Editing a nanobody against a CHCH domain-containing protein

The target is a CHCH domain-containing protein from Saprolegniaceae: MDEVHKGTQGDSTVNWDALFQASCQKKACAIQWCLARNDYQEKRCKLELDAYKACCAQVKADHLAAQERSGA

The starting binder is a nanobody, numbered sequentially along its chain: DVQLVESGGGLVQPGGSLRLSCAASGDIFPNSFLGWYRQAPGKQRELVATILSYGYTAYADSVKGRFTISRDNAKNTVYLQMNSLRPEDTAVYYCNAFRIMASASILDYWGQGTLVTVSS

Structure prediction before any mutation:
């Protein structure tokens, strides 16, 4: 599995959406299928949406932590 | 600008096969889930198949084993191979590009649809 490599310093040039899709794609897929089953009523898919947000938050935290370690 | 153009629909007998194509324009292809929905008259639109940007696929139970989704990155095109077609597969088939942002905002792009009729 190819992880997205940050081409520069991992600052504001990071393509966060691409990184999140690479790391959280199964959770994003779960949202798509939940919306399709529920006539695109997002309120019926809150669990899936929250899981995706949590995954993205964790991925961002991990990236920033790794950036701090390499800056040391 | 994003455009999705379907082709390959038509009339086919039960048990037959069709291959749908969807040409995508713009820069949507690498980071989007590409997929196919269908809508029969009087029914809700349903997701049939999706292919993720890294090649993972998922299918509705009603089409597993009969339909195969694939993508050709060089042609910016997604395909749906439909085998062992049944009358209940009759629908307008829509190509879709699905993207979700970090905020969980949903972006969908839709083609105009191609009609598939399975009838003897």

Every structure and every effect on binding described here is a computed prediction, not a laboratory measurement.

Round 1 tests Y56F+R99Y+I100F, and the complex is likely looser than with the starting design, our first reference. In the binder's CDR3 loop, I100 lies against target A28, I31 and Y52 and hydrogen-bonds to Y52 through its backbone. F100 loses both I31 and that bond, perhaps because a rigid ring fits poorly here. Binder F56, in CDR2, meets target K26, while Y99 only grazes target D17. The edits cannot be judged separately, and none is kept.

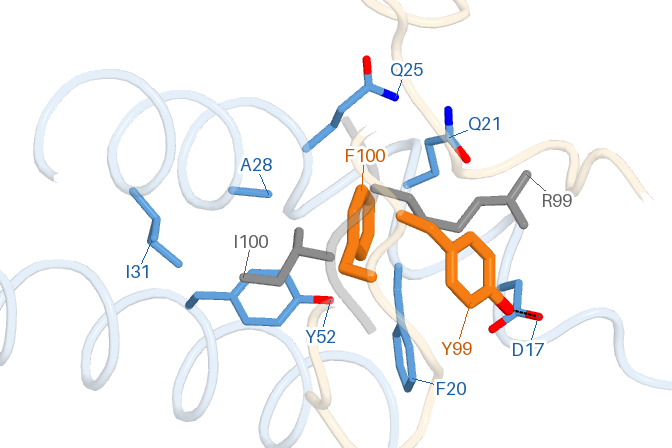
I100F and R99Y near target D17, A28, I31 and Y52, with old side chains gray, new ones orange and target residues blue. Each close-up shows one of several predicted models, with close polar atoms joined by dashes; the description keeps to bonds found in a majority of the models.

In round 2, following D108M, predicted affinity increases relative to the reference. Binder D108, in CDR3, both touches and hydrogen-bonds to target Y40. Methionine gives up the bond but stays against the tyrosine, and the backbone of binder R45 gains a hydrogen bond to Y40. A flexible, nonpolar side chain plausibly suits this ring better than a carboxylate, which is costly to strip of water. This variant becomes the reference.

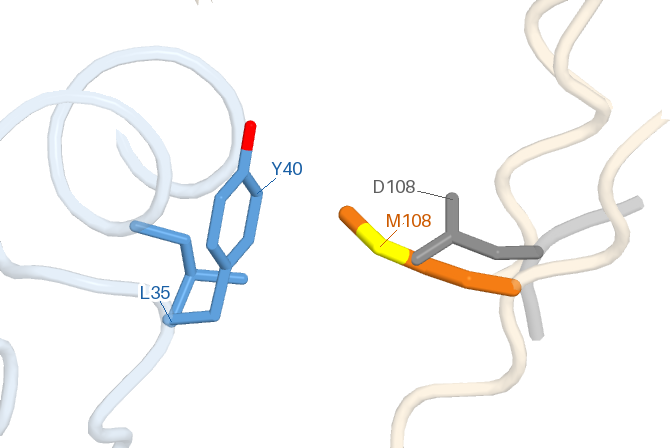
D108M beside target L35 and Y40.

In round 3, there is reason to expect that S32G makes binding neither stronger nor weaker. This CDR1 position has no lasting contact with the target as serine or glycine, so the side chain probably contributes little. The reference stands.

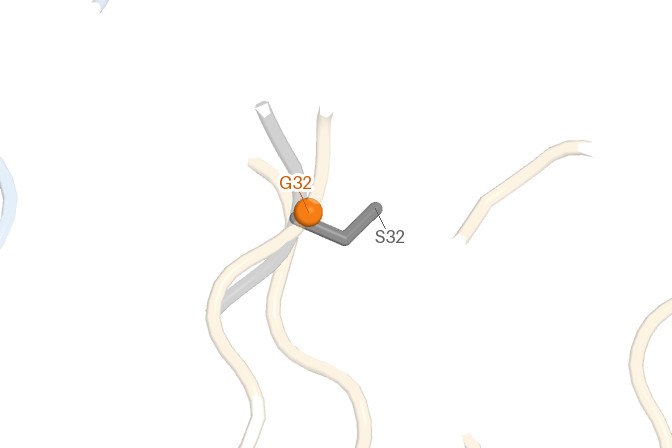
S32G, with no target residue close enough to be drawn.

For the A58V+N96A variant of round 4, we'd expect binding on par with the reference's. In CDR2, valine keeps alanine's contact with target W33 and also reaches C29. In CDR3, alanine loses asparagine's faint touch on target Q32. Extra nonpolar contact brings no net gain in this pairing, and neither edit is kept.

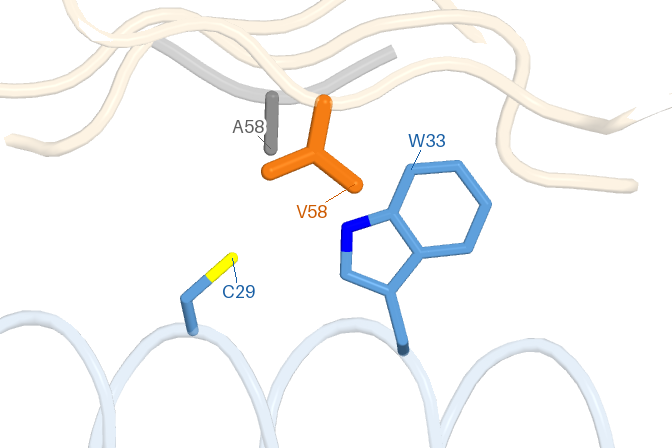
A58V beside target C29 and W33.

Round 5 tests N31R+A58E, and the complex is likely tighter than with the reference. In CDR1, arginine trades asparagine's contacts with target D17 and A18 for a salt bridge to D17, keeping the backbone hydrogen bond to target Q21. Binder E58 lies along target C29 and W33, as valine did, but also hydrogen-bonds to W33, whose ring NH is a natural partner for a carboxylate. Either polar pairing could account for the gain, and both edits enter the reference.

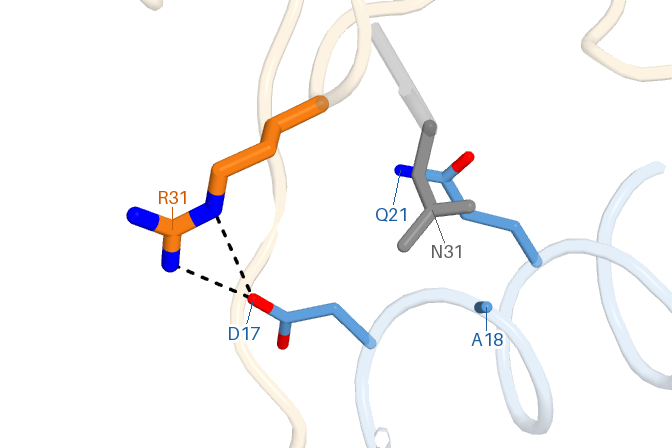
N31R beside target D17, A18 and Q21.

In round 6, following S32Y+E58V+S103D, predicted affinity decreases. Binder V58 still covers target C29 and W33 but cannot make glutamate's hydrogen bond. Binder Y32 finds no lasting partner, and D103, in CDR3, only brushes target K53, as serine did. The lost bond is a reasonable suspect, though the other edits may contribute. The reference is unchanged.

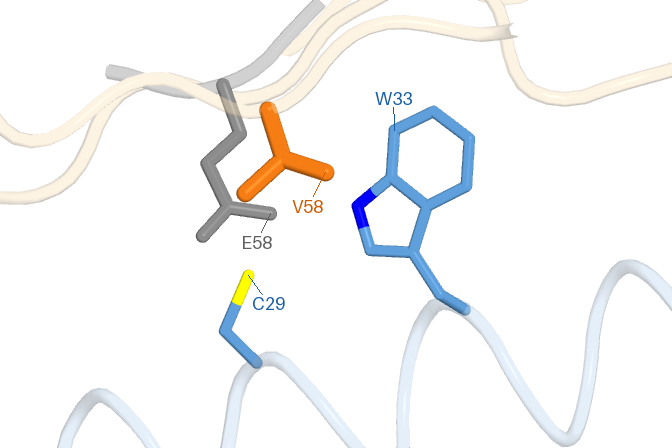
E58V beside target C29 and W33.

In round 7, there is reason to expect that A104K leaves binding neither stronger nor weaker. In CDR3, alanine rests on target L49, whereas lysine leaves it and just reaches target K53. The L49 contact seems dispensable, and the edit is set aside.

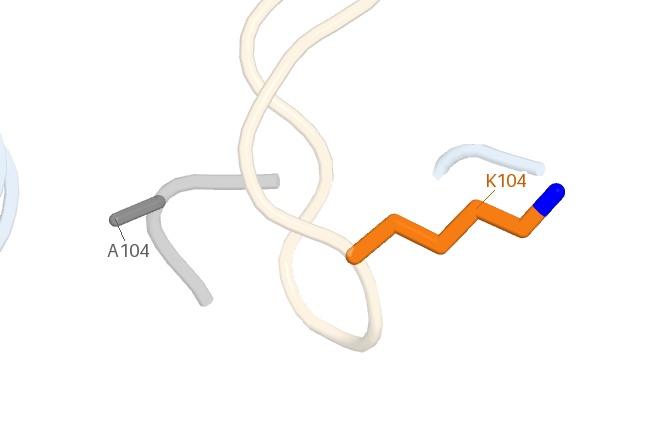
A104K, with the old binder laid onto the new pose and no target residue close enough to be drawn.

For the T50D variant of round 8, we'd expect binding much weaker than the reference's. Binder T50, in CDR2, hydrogen-bonds to target Q32. Aspartate bonds to target W33 instead, and the hydrogen bonds from binder R45 to target Y40 and binder S53 to target Q21 disappear. A charge in this enclosed spot, near binder E58, may cost more than the new bond repays. T50 stays.

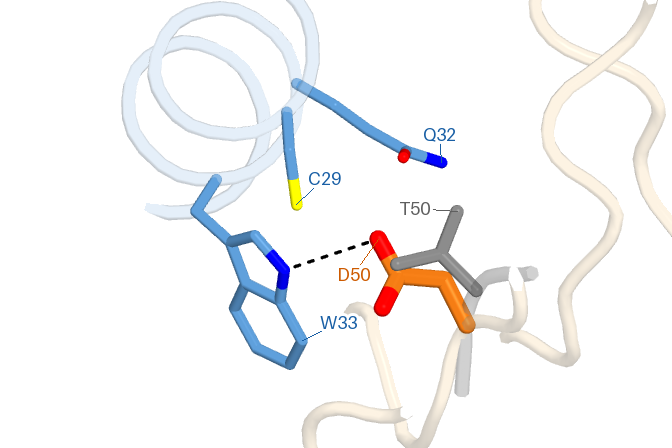
T50D beside target C29, Q32 and W33.

Round 9 tests S103W, and the complex is likely far looser than with the reference. Serine and tryptophan alike make only glancing contact with target K53, and binder I106 even gains contact with target L35. The contacts do not explain this result. The edit is dropped.

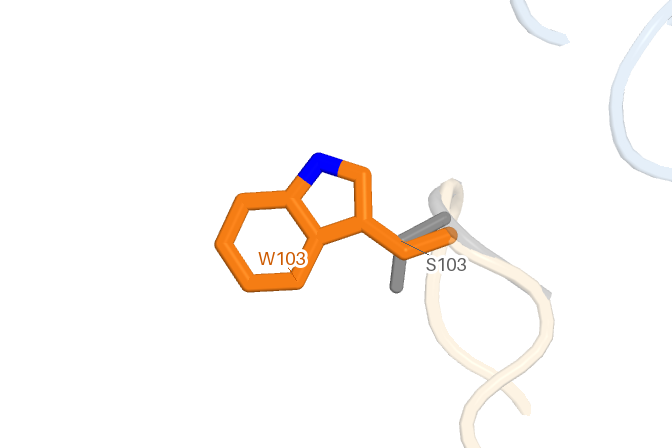
S103W, with no target residue close enough to be drawn.

In round 10, following L52K+Y54K, predicted affinity decreases sharply. These CDR2 residues cover part of a target helix, L52 on Q25 and C29, and Y54 on A22. With lysines there, the Q25 contact goes and A22 is hardly reached. Lysine probably covers this surface less well, and its charge may be unwelcome near target K26. Neither edit is kept.

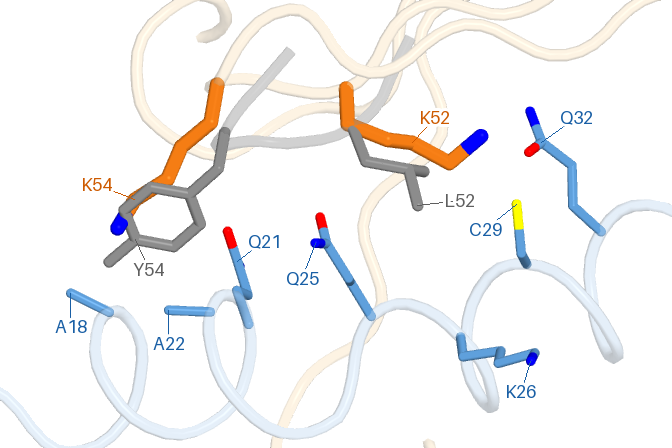
L52K and Y54K near target A22, Q25, K26 and C29.

In round 11, there is reason to expect that T50D+I106V makes binding much weaker. Binder D50 again swaps the hydrogen bond to target Q32 for one to W33. In CDR3, the shorter V106 leaves target E42 and L49 and touches L35. Since T50D alone gives a large predicted loss, we learn little about I106V. The reference stands.

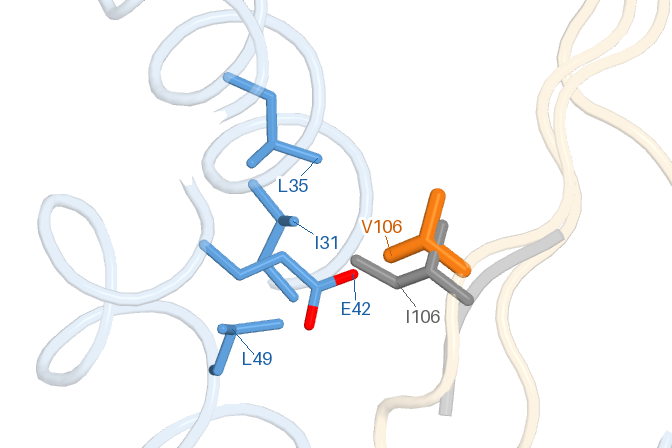
I106V among target I31, L35, E42 and L49.

For the T50H+S53N variant of round 12, we'd expect binding weaker than the reference's. Histidine preserves the hydrogen bond to target Q32 and presses against C29, Q32 and W33. In CDR2, N53 keeps serine's bond to target Q21 but loses the backbone bond to Q25. Crowding at position 50 or that lost bond could be responsible, and both edits are discarded.

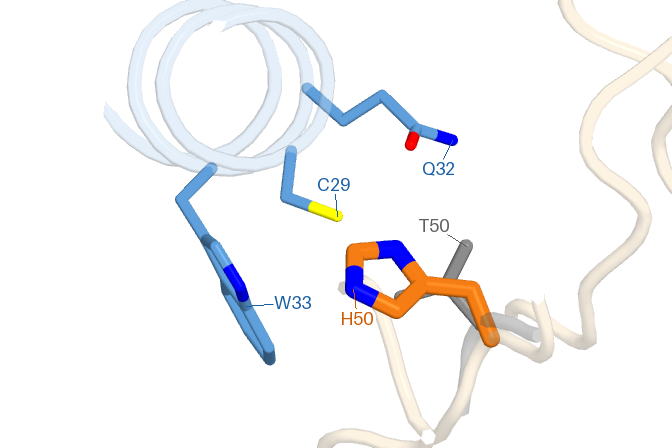
T50H beside target C29, Q32 and W33.

Round 13 tests L52I+E58R+F98Y, and the complex is likely looser than with the reference. Binder I52 loses contact with target C29. Binder R58 gives up the hydrogen bond to target W33 and brings positive charge close to target R37, where repulsion is plausible. In CDR3, Y98 gains a hydrogen bond to the backbone of target A28 but loses contact with I31. Each edit has a possible cost, and none is carried forward.

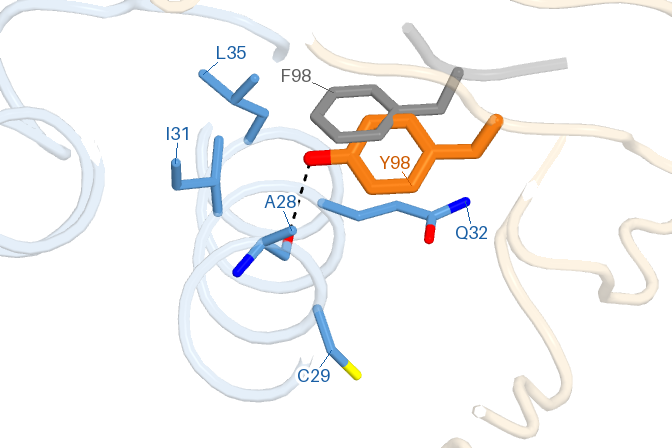
F98Y among target A28, I31 and Q32.

In round 14, following Y56D+I100V+A102P, predicted affinity increases. Binder D56 turns tyrosine's simple contact with target K26 into a salt bridge. In the reference, binder I100 now touches only target Y52, while the smaller V100 also nestles against A28 and I31 and restores the backbone hydrogen bond to Y52. Binder P102 keeps alanine's contacts with target F20 and C56 and may stiffen CDR3. The credit cannot be divided, and all three edits enter the reference.

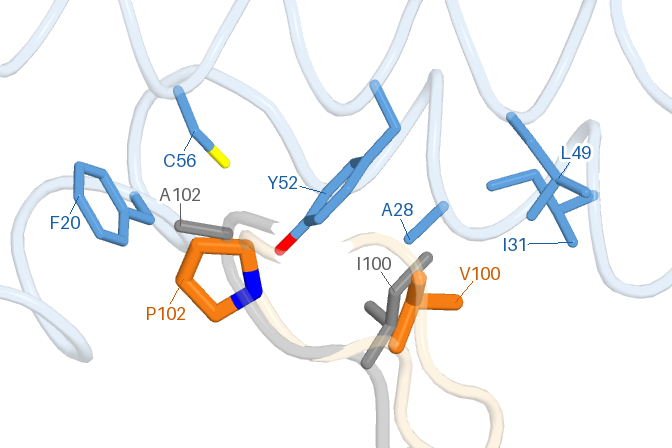
I100V and A102P near target F20, A28, I31, Y52 and C56.

In round 15, there is reason to expect that P30S+Y54D+M101L makes binding weaker. By now binder Y54 lies across target Q21, A22 and Q25, with hydrogen bonds to Q25 and the backbone of A18. Aspartate loses all this and merely skims Q25 and K26. Binder S30, in CDR1, gains a backbone bond to target Q21, while position 101 stays marginal to target Y52. Losing the tyrosine is the likeliest cause, and the reference stands.

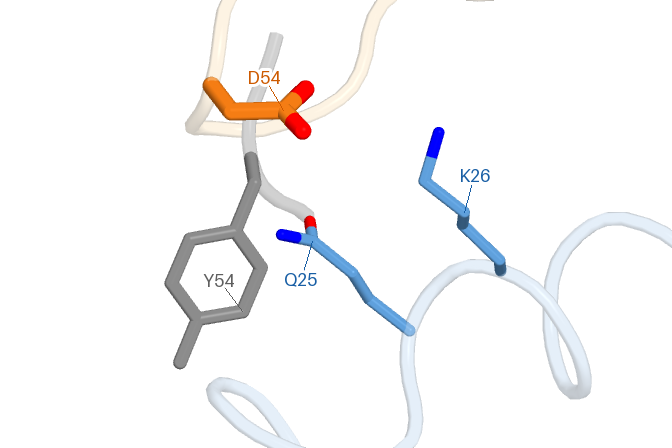
Y54D near target Q25 and K26, with the old binder laid onto the new pose.

For the M101L variant of round 16, we'd expect binding on par with the reference's. Both side chains only graze target Y52, so this CDR3 position seems to matter little. That points to Y54D or P30S as the source of the previous round's predicted loss. M101 stays.

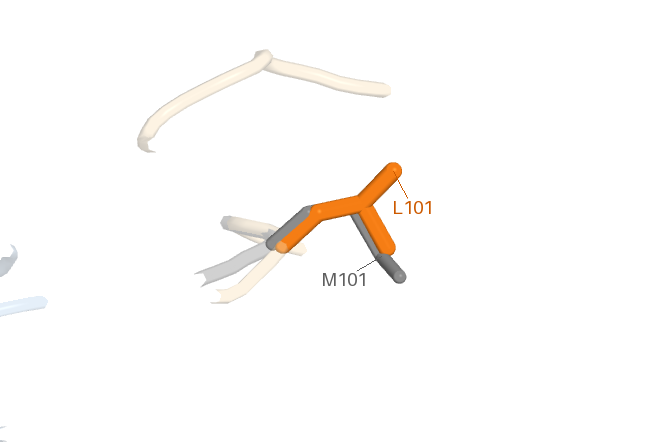
M101L, with no target residue close enough to be drawn.

Round 17 tests M101L+A104G, and the complex is likely no different in stability from the reference. Binder L101 remains peripheral, and glycine reduces alanine's contact with target L49 to a faint touch on L49 and K53. As with lysine at 104, giving up that contact appears to cost little. Neither edit is kept.

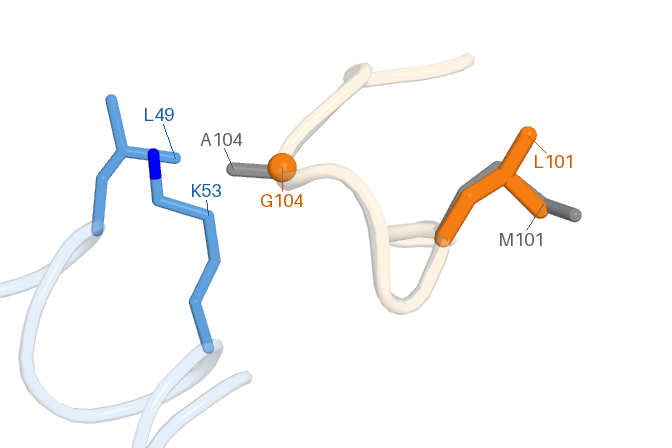
A104G and M101L, with target L49 and K53.

In round 18, following T50W, predicted affinity decreases sharply. Tryptophan spreads over target C29, Q32 and W33 but loses threonine's hydrogen bond to Q32. Backbone bonds from binder R45 to target Y40 and binder S53 to target Q25 also vanish, suggesting that the bulky ring displaces its surroundings. Together with aspartate and histidine, this implies a site that prefers a small, uncharged side chain. T50 stays.

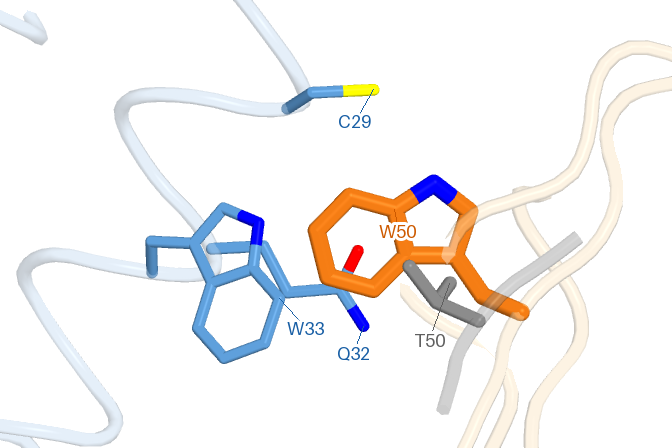
T50W beside target C29, Q32 and W33.

In round 19, there is reason to expect that F33L+F98L+S103Y makes binding much weaker. In CDR1, L33 keeps phenylalanine's contacts with target Q25, A28 and C29, while binder L98 holds target Q32 but loses I31. Binder Y103 hardly touches target K53. Smaller side chains may fill the interface less well, but an aromatic at 103 was damaging by itself in round 9, so the phenylalanines are not proven essential. The edits are dropped.

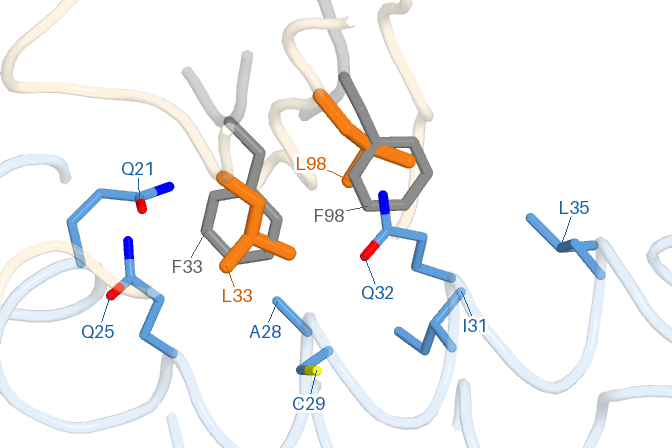
F33L and F98L near target Q25, A28, C29, I31 and Q32.

The best design is the reference from round 14, which carries N31R+Y56D+A58E+I100V+A102P+D108M and is predicted to bind far more strongly than the start: DVQLVESGGGLVQPGGSLRLSCAASGDIFPRSFLGWYRQAPGKQRELVATILSYGDTEYADSVKGRFTISRDNAKNTVYLQMNSLRPEDTAVYYCNAFRVMPSASILMYWGQGTLVTVSS

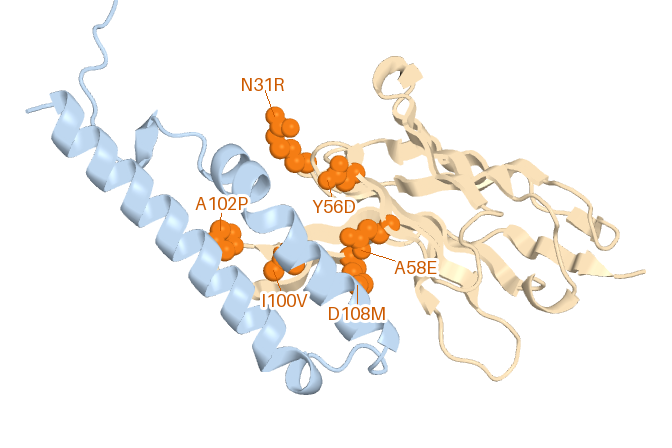
The whole final complex, with the target pale blue, the binder pale orange and side chains that differ from the start as orange spheres.

The predictions favor a binder that covers the target helix from Q21 to W33 with well-fitted, largely nonpolar side chains. Binder F33 and L52 meet target Q25 and C29, F98 meets I31 and Q32, and a compact V100 sits among A28, I31 and Y52. Binder Y54 supplies both a ring and hydrogen bonds near target A18 to Q25, and P102 rests on target F20 and C56. The clearest single-edit evidence favors a small, neutral threonine at binder position 50, bonded to target Q32, and methionine over aspartate at 108, against target Y40.

Around this core, the predictions favor complementary charges, although these arrived only in combinations: binder D56 for target K26, E58 for W33 with R37 nearby, and an arginine for D17. Binder R31 first provides that last salt bridge, while R99 makes it in the final model.

Binder positions 101 and 104 tolerate the changes tried, and 32 accepts glycine. The predictions argue against charge or bulk at 50 and large aromatics at 103, and less certainly against lysines at 52 and 54, aspartate at 54, arginine at 58 and phenylalanine at 100.